# Nanobody replacements against a DUF7344 domain-containing protein

Target, a DUF7344 domain-containing protein from Halobacteriales: MSGDERGAGEFELLVREQESVTSVDDVLRRSDGCSVETIMDVLGHRRRRYVLYHLREHDTAVAESLADHIAERERDGSTVTPDPARRERLRTELLHTHLPKLDDAGAITFERTGEFVEYDASETLELFVELAARAEE

Starting nanobody, numbered sequentially along the chain: QVQLQESGGGLVQSGGSLRLSCAASRNPVIPYKEGWYRQAPGNQRELVASIYNSGRTKYVDSVKGRFTISRDIAENTVYLQMNSLNPEDTAVYYCKGIARVGGGVEEYWGKGTQVTVSS

The two are predicted to dock like this:
Amino acid sequence: MSGDERGAGEFELLVREQESVTSVDDVLRRSDGCSVETIMDVLGHRRRRYVLYHLREHDTAVAESLADHIAERERDGSTVTPDPARRERLRTELLHTHLPKLDDAGAITFERTGEFVEYDASETLELFVELAARAEE
Amino acid sequence: QVQLQESGGGLVQSGGSLRLSCAASRNPVIPYKEGWYRQAPGNQRELVASIYNSGRTKYVDSVKGRFTISRDIAENTVYLQMNSLNPEDTAVYYCKGIARVGGGVEEYWGKGTQVTVSS
Repeated sequence: MSGDERGAGEFELLVREQESVTSVDDVLRRSDGCSVETIMDVLGHRRRRYVLYHLREHDTAVAESLADHIAERERDGSTVTPDPARRERLRTELLHTHLPKLDDAGAITFERTGEFVEYDASETLELFVELAARAEE
Repeated sequence: QVQLQESGGGLVQSGGSLRLSCAASRNPVIPYKEGWYRQAPGNQRELVASIYNSGRTKYVDSVKGRFTISRDIAENTVYLQMNSLNPEDTAVYYCKGIARVGGGVEEYWGKGTQVTVSS
């Protein structure tokens, strides 16, 4: 009985014939400047993940709205009244730590004037953001 | 409410150049980002080039080295210099801006200008 002697070679041909379809192998093979170490560093903090999850759905934000979103997400249904000082510390942490790190990694474009943020993940990083979102949401 | 008007489109031979302009016609605020998009017949609208408030620019790979986005803040106008045009650049070109309005971020678009590159 003829088994599947078509191996990896035929599989790669089928993937290439659908040029609009991005395979995991194709994404990882491309040089987009996003190393595994960079990906793990970017996704290794909960608040950076929450920033990316929000931006992949909304494309743009300002830091104040990101801080509000993250504060609400971290509240997790609690009825505790929001602490304005905590939200300001969160906004400060975003501006000085998380948003610059995400910008340096190419995950976002962060414009400090106006505190404007836009989603800018490469194909490689986008794959990992999507997987993380599915696992965590 | 900001309104954008593109100009500078037209018919040009392959290898030629065009310069597109995008002027804001009402009470412009300093935008976070401005950009050019294009839509060829039968295709989805795609990003061509962006310029941010900082002056940072970004381009789609297919136009790098041939197109240049720039801004004249005094005239509230964004330009797209298009060199070495080829027929695949044929499309309607749209200007887009993103700015703060109230407490949020809003997008605004121009009506588009046709660019046709003949063989």

All structures and outcomes here are computed predictions, and none has been measured in a lab.

## N53R and G104D

If we introduce N53R and G104D, the prediction is tighter binding than with the starting design. In CDR2, N53 only grazes target E111 and T113, whereas the longer R53 rests against the loop residue T113. Position 104 in CDR3 makes no lasting contact as either glycine or aspartate. Elsewhere, binder K33 gains packing on target F116 and binder Y52 on target E118, while binder R56 loses its salt bridge to target D103.

Arginine plausibly suits this acidic surface, but the credit cannot be divided between the two replacements. Both carry forward, and this candidate becomes the baseline.

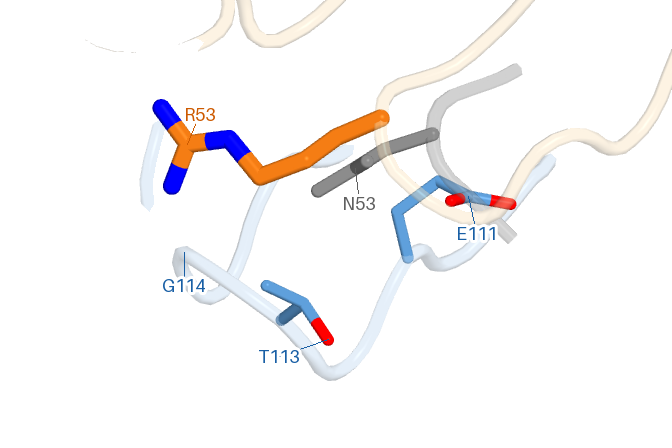
N53R beside target E111, T113 and G114, with the old side chain in gray, the new one in orange and target residues in blue. The close-ups each come from a single predicted structure, whose polar contacts are dashed; only those that persist from model to model count as bonds in the text.

## Y32L and Y52H

With Y32L and Y52H in place, the binder is predicted to underperform the baseline. Y32 in CDR1 lies against target V62, G114 and F116. Y52 in CDR2 covers target T109, E111, F116 and E118, and hydrogen-bonds to E118. The candidate docks differently, with L32 on E111 and H52 on T109 alone. Histidine may be too short to do the tyrosine's job, though this pair does not show which replacement is responsible. Neither is kept.

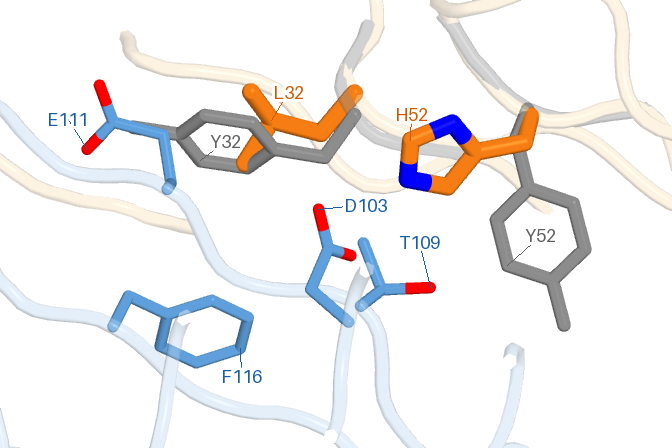
Y52H and Y32L with target D103, T109, E111 and F116, the old binder overlaid on the new pose.

## Y52D

Under Y52D, the modelled interface becomes much weaker. The model cannot place this candidate reliably, so its new contacts are unknown. Aspartate removes the ring that spans the target's strand residues and would put a negative charge near target E111 and E118, both likely costs. Y52 stays.

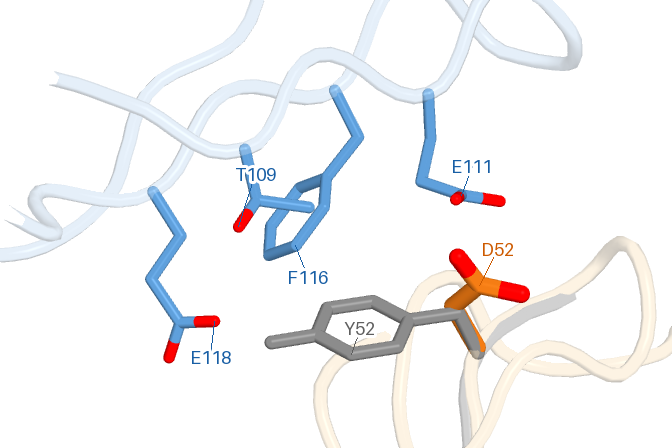
Y52D overlaid on the earlier design's pose, with target T109, E111, F116 and E118.

## V105T

The sequence containing V105T is expected to bind far more loosely than the baseline. V105 in CDR3 sits against target V62, and with threonine no dependable pose emerges. The two side chains are similar in shape, so the loss may come from bringing a hydroxyl into a nonpolar contact. Valine is retained.

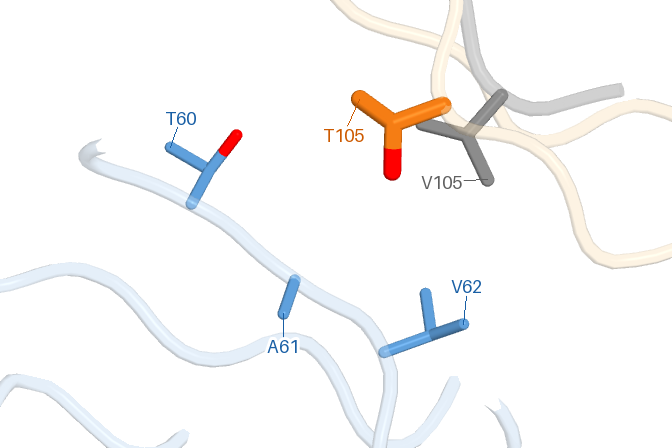
V105T overlaid on the earlier design's pose, with target T60, A61 and V62.

## S54K and R56L

Together, S54K and R56L make the binder hold the target about as well as the baseline does, according to the model. In CDR2, S54 hydrogen-bonds to target E111 through both side chain and backbone, while R56 only brushes target D103, T109 and E111.

The candidate adopts another pose. K54 hydrogen-bonds to the backbone of target G106, lies against target D120 and bonds to it through its own backbone. L56 meets target E123 and E126. The similar outcome therefore says little about whether the original pose tolerates these replacements. The baseline is unchanged.

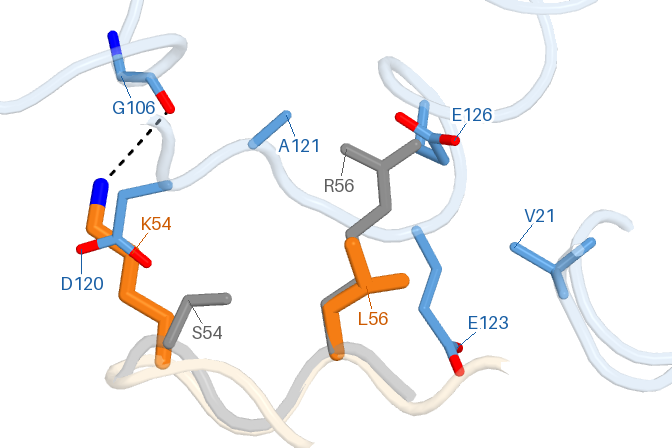
R56L and S54K with target V21, G106, D120, A121, E123 and E126, the old binder overlaid on the new pose.

## K58D

The predicted interface for K58D is weaker than that of the baseline. K58 in CDR2 donates a hydrogen bond to target T109 and forms a salt bridge with the target's loop residue D120. The aspartate candidate has no trustworthy pose. Reversing the charge probably turns attraction to D120 into repulsion, and lysine remains.

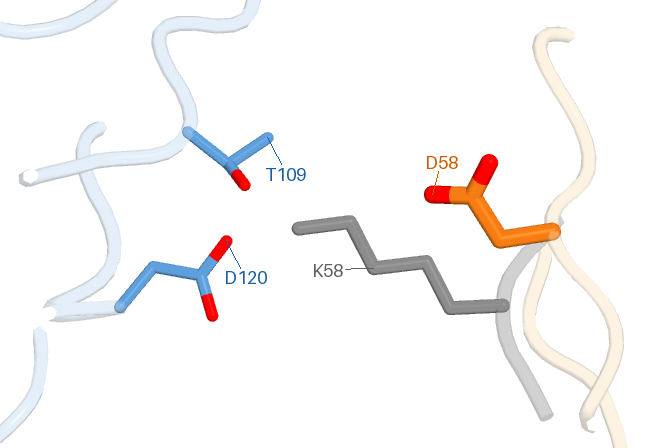
K58D with target T109 and D120.

## Y32L

If we introduce Y32L alone, the model gives much tighter binding. Leucine keeps the tyrosine's contacts with target G114 and F116 but gives up target V62. CDR3 also gains packing, with binder R100 on target V62 and binder V105 on target A61 and F116.

A smaller hydrophobic side chain may leave room for CDR3 to settle against the strands. The result also points to Y52H as the liability in the earlier pair. The new baseline carries Y32L, N53R and G104D.

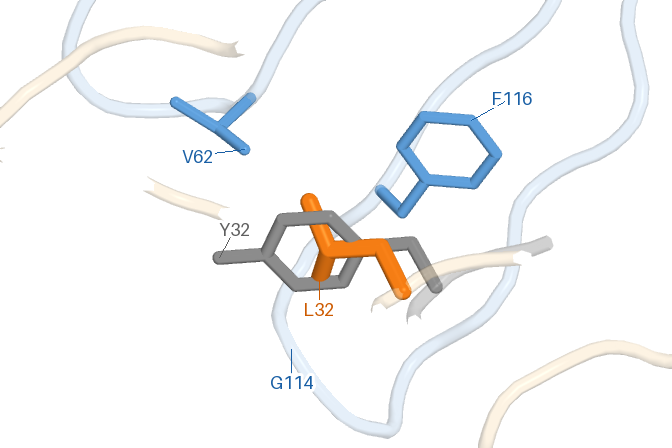
Y32L with target V62, G114 and F116.

## V105P

With V105P in place, the binder appears in the model to fall far short of the baseline. V105 now rests on target A61 and F116. Proline keeps both and adds target T60 and V62, while binder R56 gains packing on target E111 and binder D104 hydrogen-bonds to target S65.

These added contacts do not explain the loss. Proline restricts the backbone and lacks an amide hydrogen, which might disturb the shape of CDR3. The replacement is dropped.

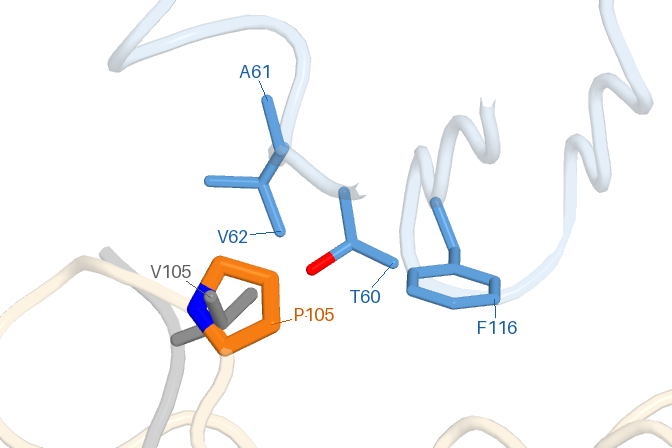
V105P with target T60, A61, V62 and F116.

## K33T

Under K33T, the interface is predicted to become far weaker. K33 in CDR1 lies along target F116 and E118 and forms a salt bridge with E118. With threonine, the model finds no convincing placement. A short, neutral side chain presumably supplies neither the reach nor the charge needed here, so K33 stays.

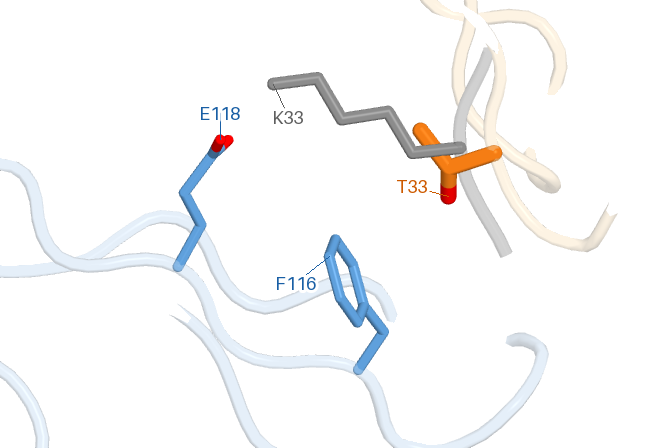
K33T overlaid on the earlier design's pose, with target F116 and E118.

## R100I

The sequence containing R100I is computed to bind much more loosely. R100 in CDR3 leans on target V62, forms a salt bridge with the target's helical E64 and hydrogen-bonds to the backbone of target G114. Isoleucine preserves only the V62 contact. Binder V105 also loses target F116, although binder R56 regains its salt bridge to target D103.

The missing polar bonds and looser CDR3 packing may account for the drop in this particular sequence. The baseline keeps R100.

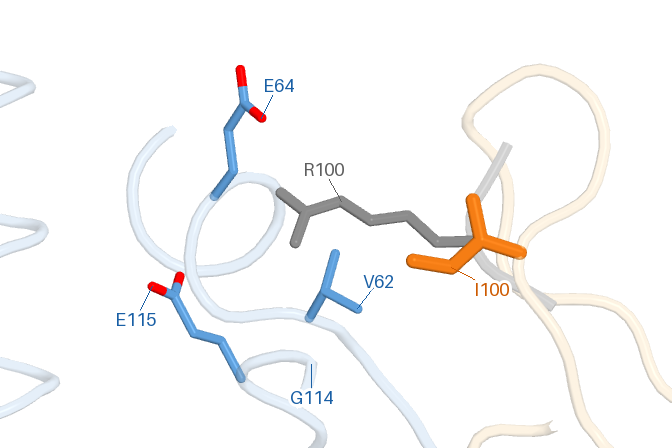
R100I with target V62, E64, G114 and E115.

## I98R

In the prediction, I98R makes the nanobody bind far worse. I98 in CDR3 sits against the ring of target F116, and the arginine candidate yields no reliable pose. Although the target is acidic, this spot seems to call for a compact nonpolar side chain rather than a long, charged one. Isoleucine is retained.

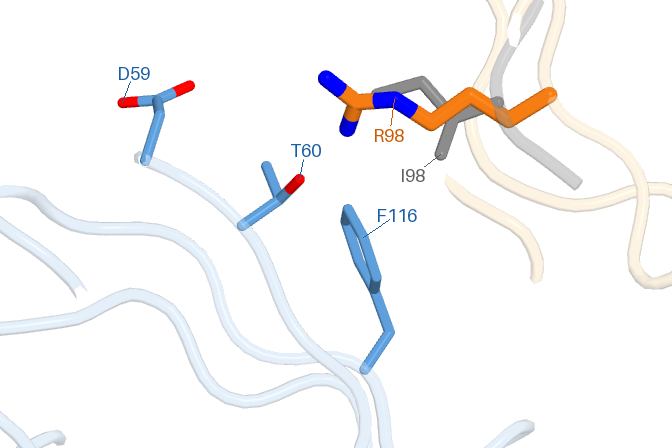
I98R overlaid on the earlier design's pose, with target D59, T60 and F116.

## Y52V

The modelled interface for Y52V is poorer than that of the baseline. Y52 covers target T109, E111 and F116 and hydrogen-bonds to target E118, whereas valine reaches only E111. Binder K58 also loses its bonds to target T109 and D120. Hydrophobicity alone seems insufficient, and the tyrosine may help hold its CDR2 neighbors in position. Y52 remains.

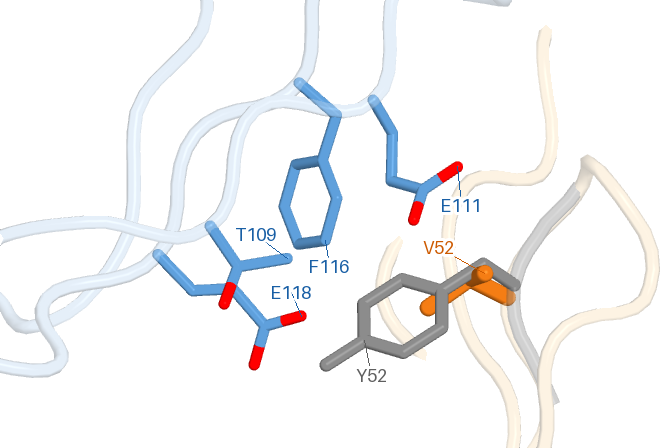
Y52V with target T109, E111, F116 and E118.

## L32V and V105T

If we introduce L32V and V105T, we expect far looser binding. The pose shifts, and both positions retain only target F116: position 32 loses target G114, and position 105 loses target A61. V105T alone was very costly on an earlier baseline, which makes it a plausible cause, but the share due to L32V is unknown. Neither carries forward.

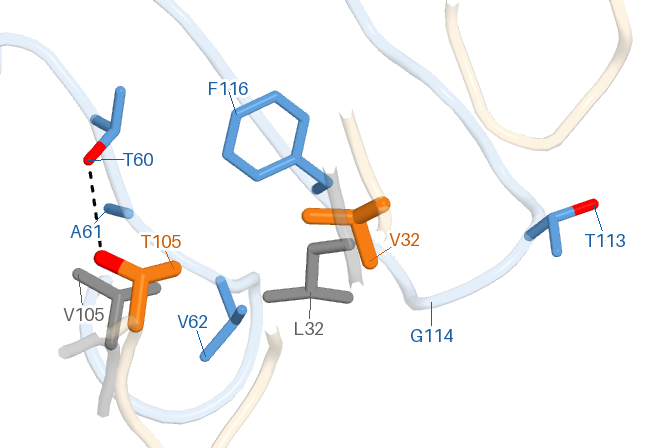
V105T and L32V with target T60, A61, V62, T113, G114 and F116.

## L32V and R100I

With L32V and R100I in place, the binder is predicted to roughly match the baseline. V32 keeps target F116 but loses G114. I100 keeps target V62 but loses the arginine's bonds to E64 and G114. Binder K33 and Y52 both lose packing on target F116, while binder R56 gains a salt bridge to target D103.

Since R100I alone is far worse, L32V appears to offset it, though the contacts do not reveal how. The arginine's polar bonds are thus not essential in every setting. With no clear gain, the baseline stands.

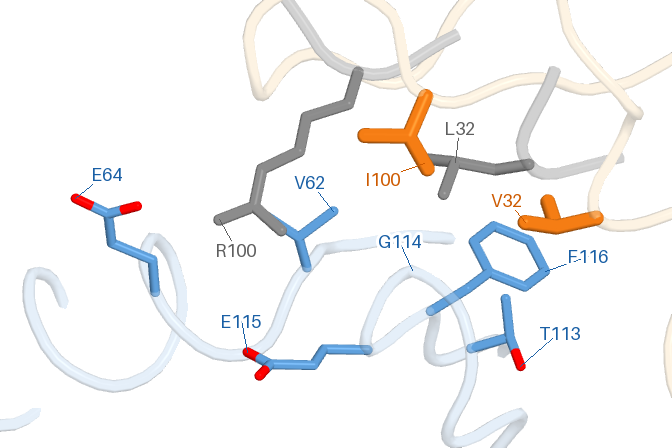
R100I and L32V with target V62, E64, T113, G114, E115 and F116.

## Y52K

Under Y52K, the computed interface becomes much weaker, and no credible pose is found. Lysine could in principle pair with target E111 or E118, but it lacks the flat ring that covers target T109, E111 and F116. Together with histidine, aspartate and valine, it suggests that the position depends on tyrosine's combination of breadth and hydrogen bonding. The replacement is not kept.

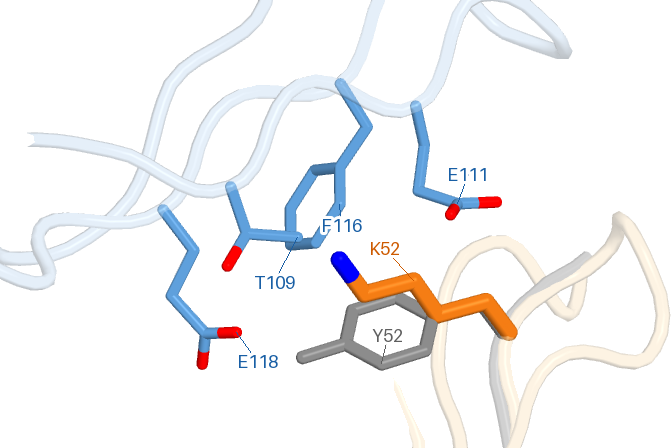
Y52K overlaid on the earlier design's pose, with target T109, E111, F116 and E118.

## The resulting design

The best design carries Y32L, N53R and G104D. It is predicted to bind far better than the starting nanobody, with moderate confidence in the modelled interface.

Final sequence: QVQLQESGGGLVQSGGSLRLSCAASRNPVIPLKEGWYRQAPGNQRELVASIYRSGRTKYVDSVKGRFTISRDIAENTVYLQMNSLNPEDTAVYYCKGIARVGGDVEEYWGKGTQVTVSS

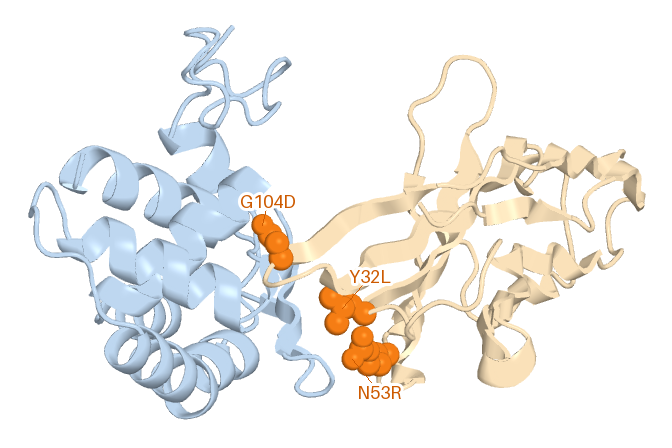
The whole final complex, with the target in pale blue, the binder in pale orange and side chains that differ from the start as orange spheres.

## What this target wants from a binder

The predictions favor close packing around target F116, supplied by binder L32, K33, Y52, I98 and V105. Leucine suits position 32 better than tyrosine, while positions 98 and 105 do best with their branched nonpolar side chains. Position 52 favors tyrosine over every alternative tried, probably because it both covers the strands and hydrogen-bonds to target E118.

Around this patch, the modelled interface pairs binder K33 with target E118, binder K58 with target D120 and binder R100 with target E64. Binder S54 and R56 engage target E111, and binder R53 rests on target T113, although its benefit is not separated from that of G104D. R100 is preferred alongside L32, but isoleucine is tolerated with V32.

The predictions argue against removing the charge at binder position 33, reversing it at 58, or placing threonine or proline at 105. They also disfavor positive charge at 52 or 98: on this acidic target, basic side chains appear to help where they reach a partner without displacing the packing on F116.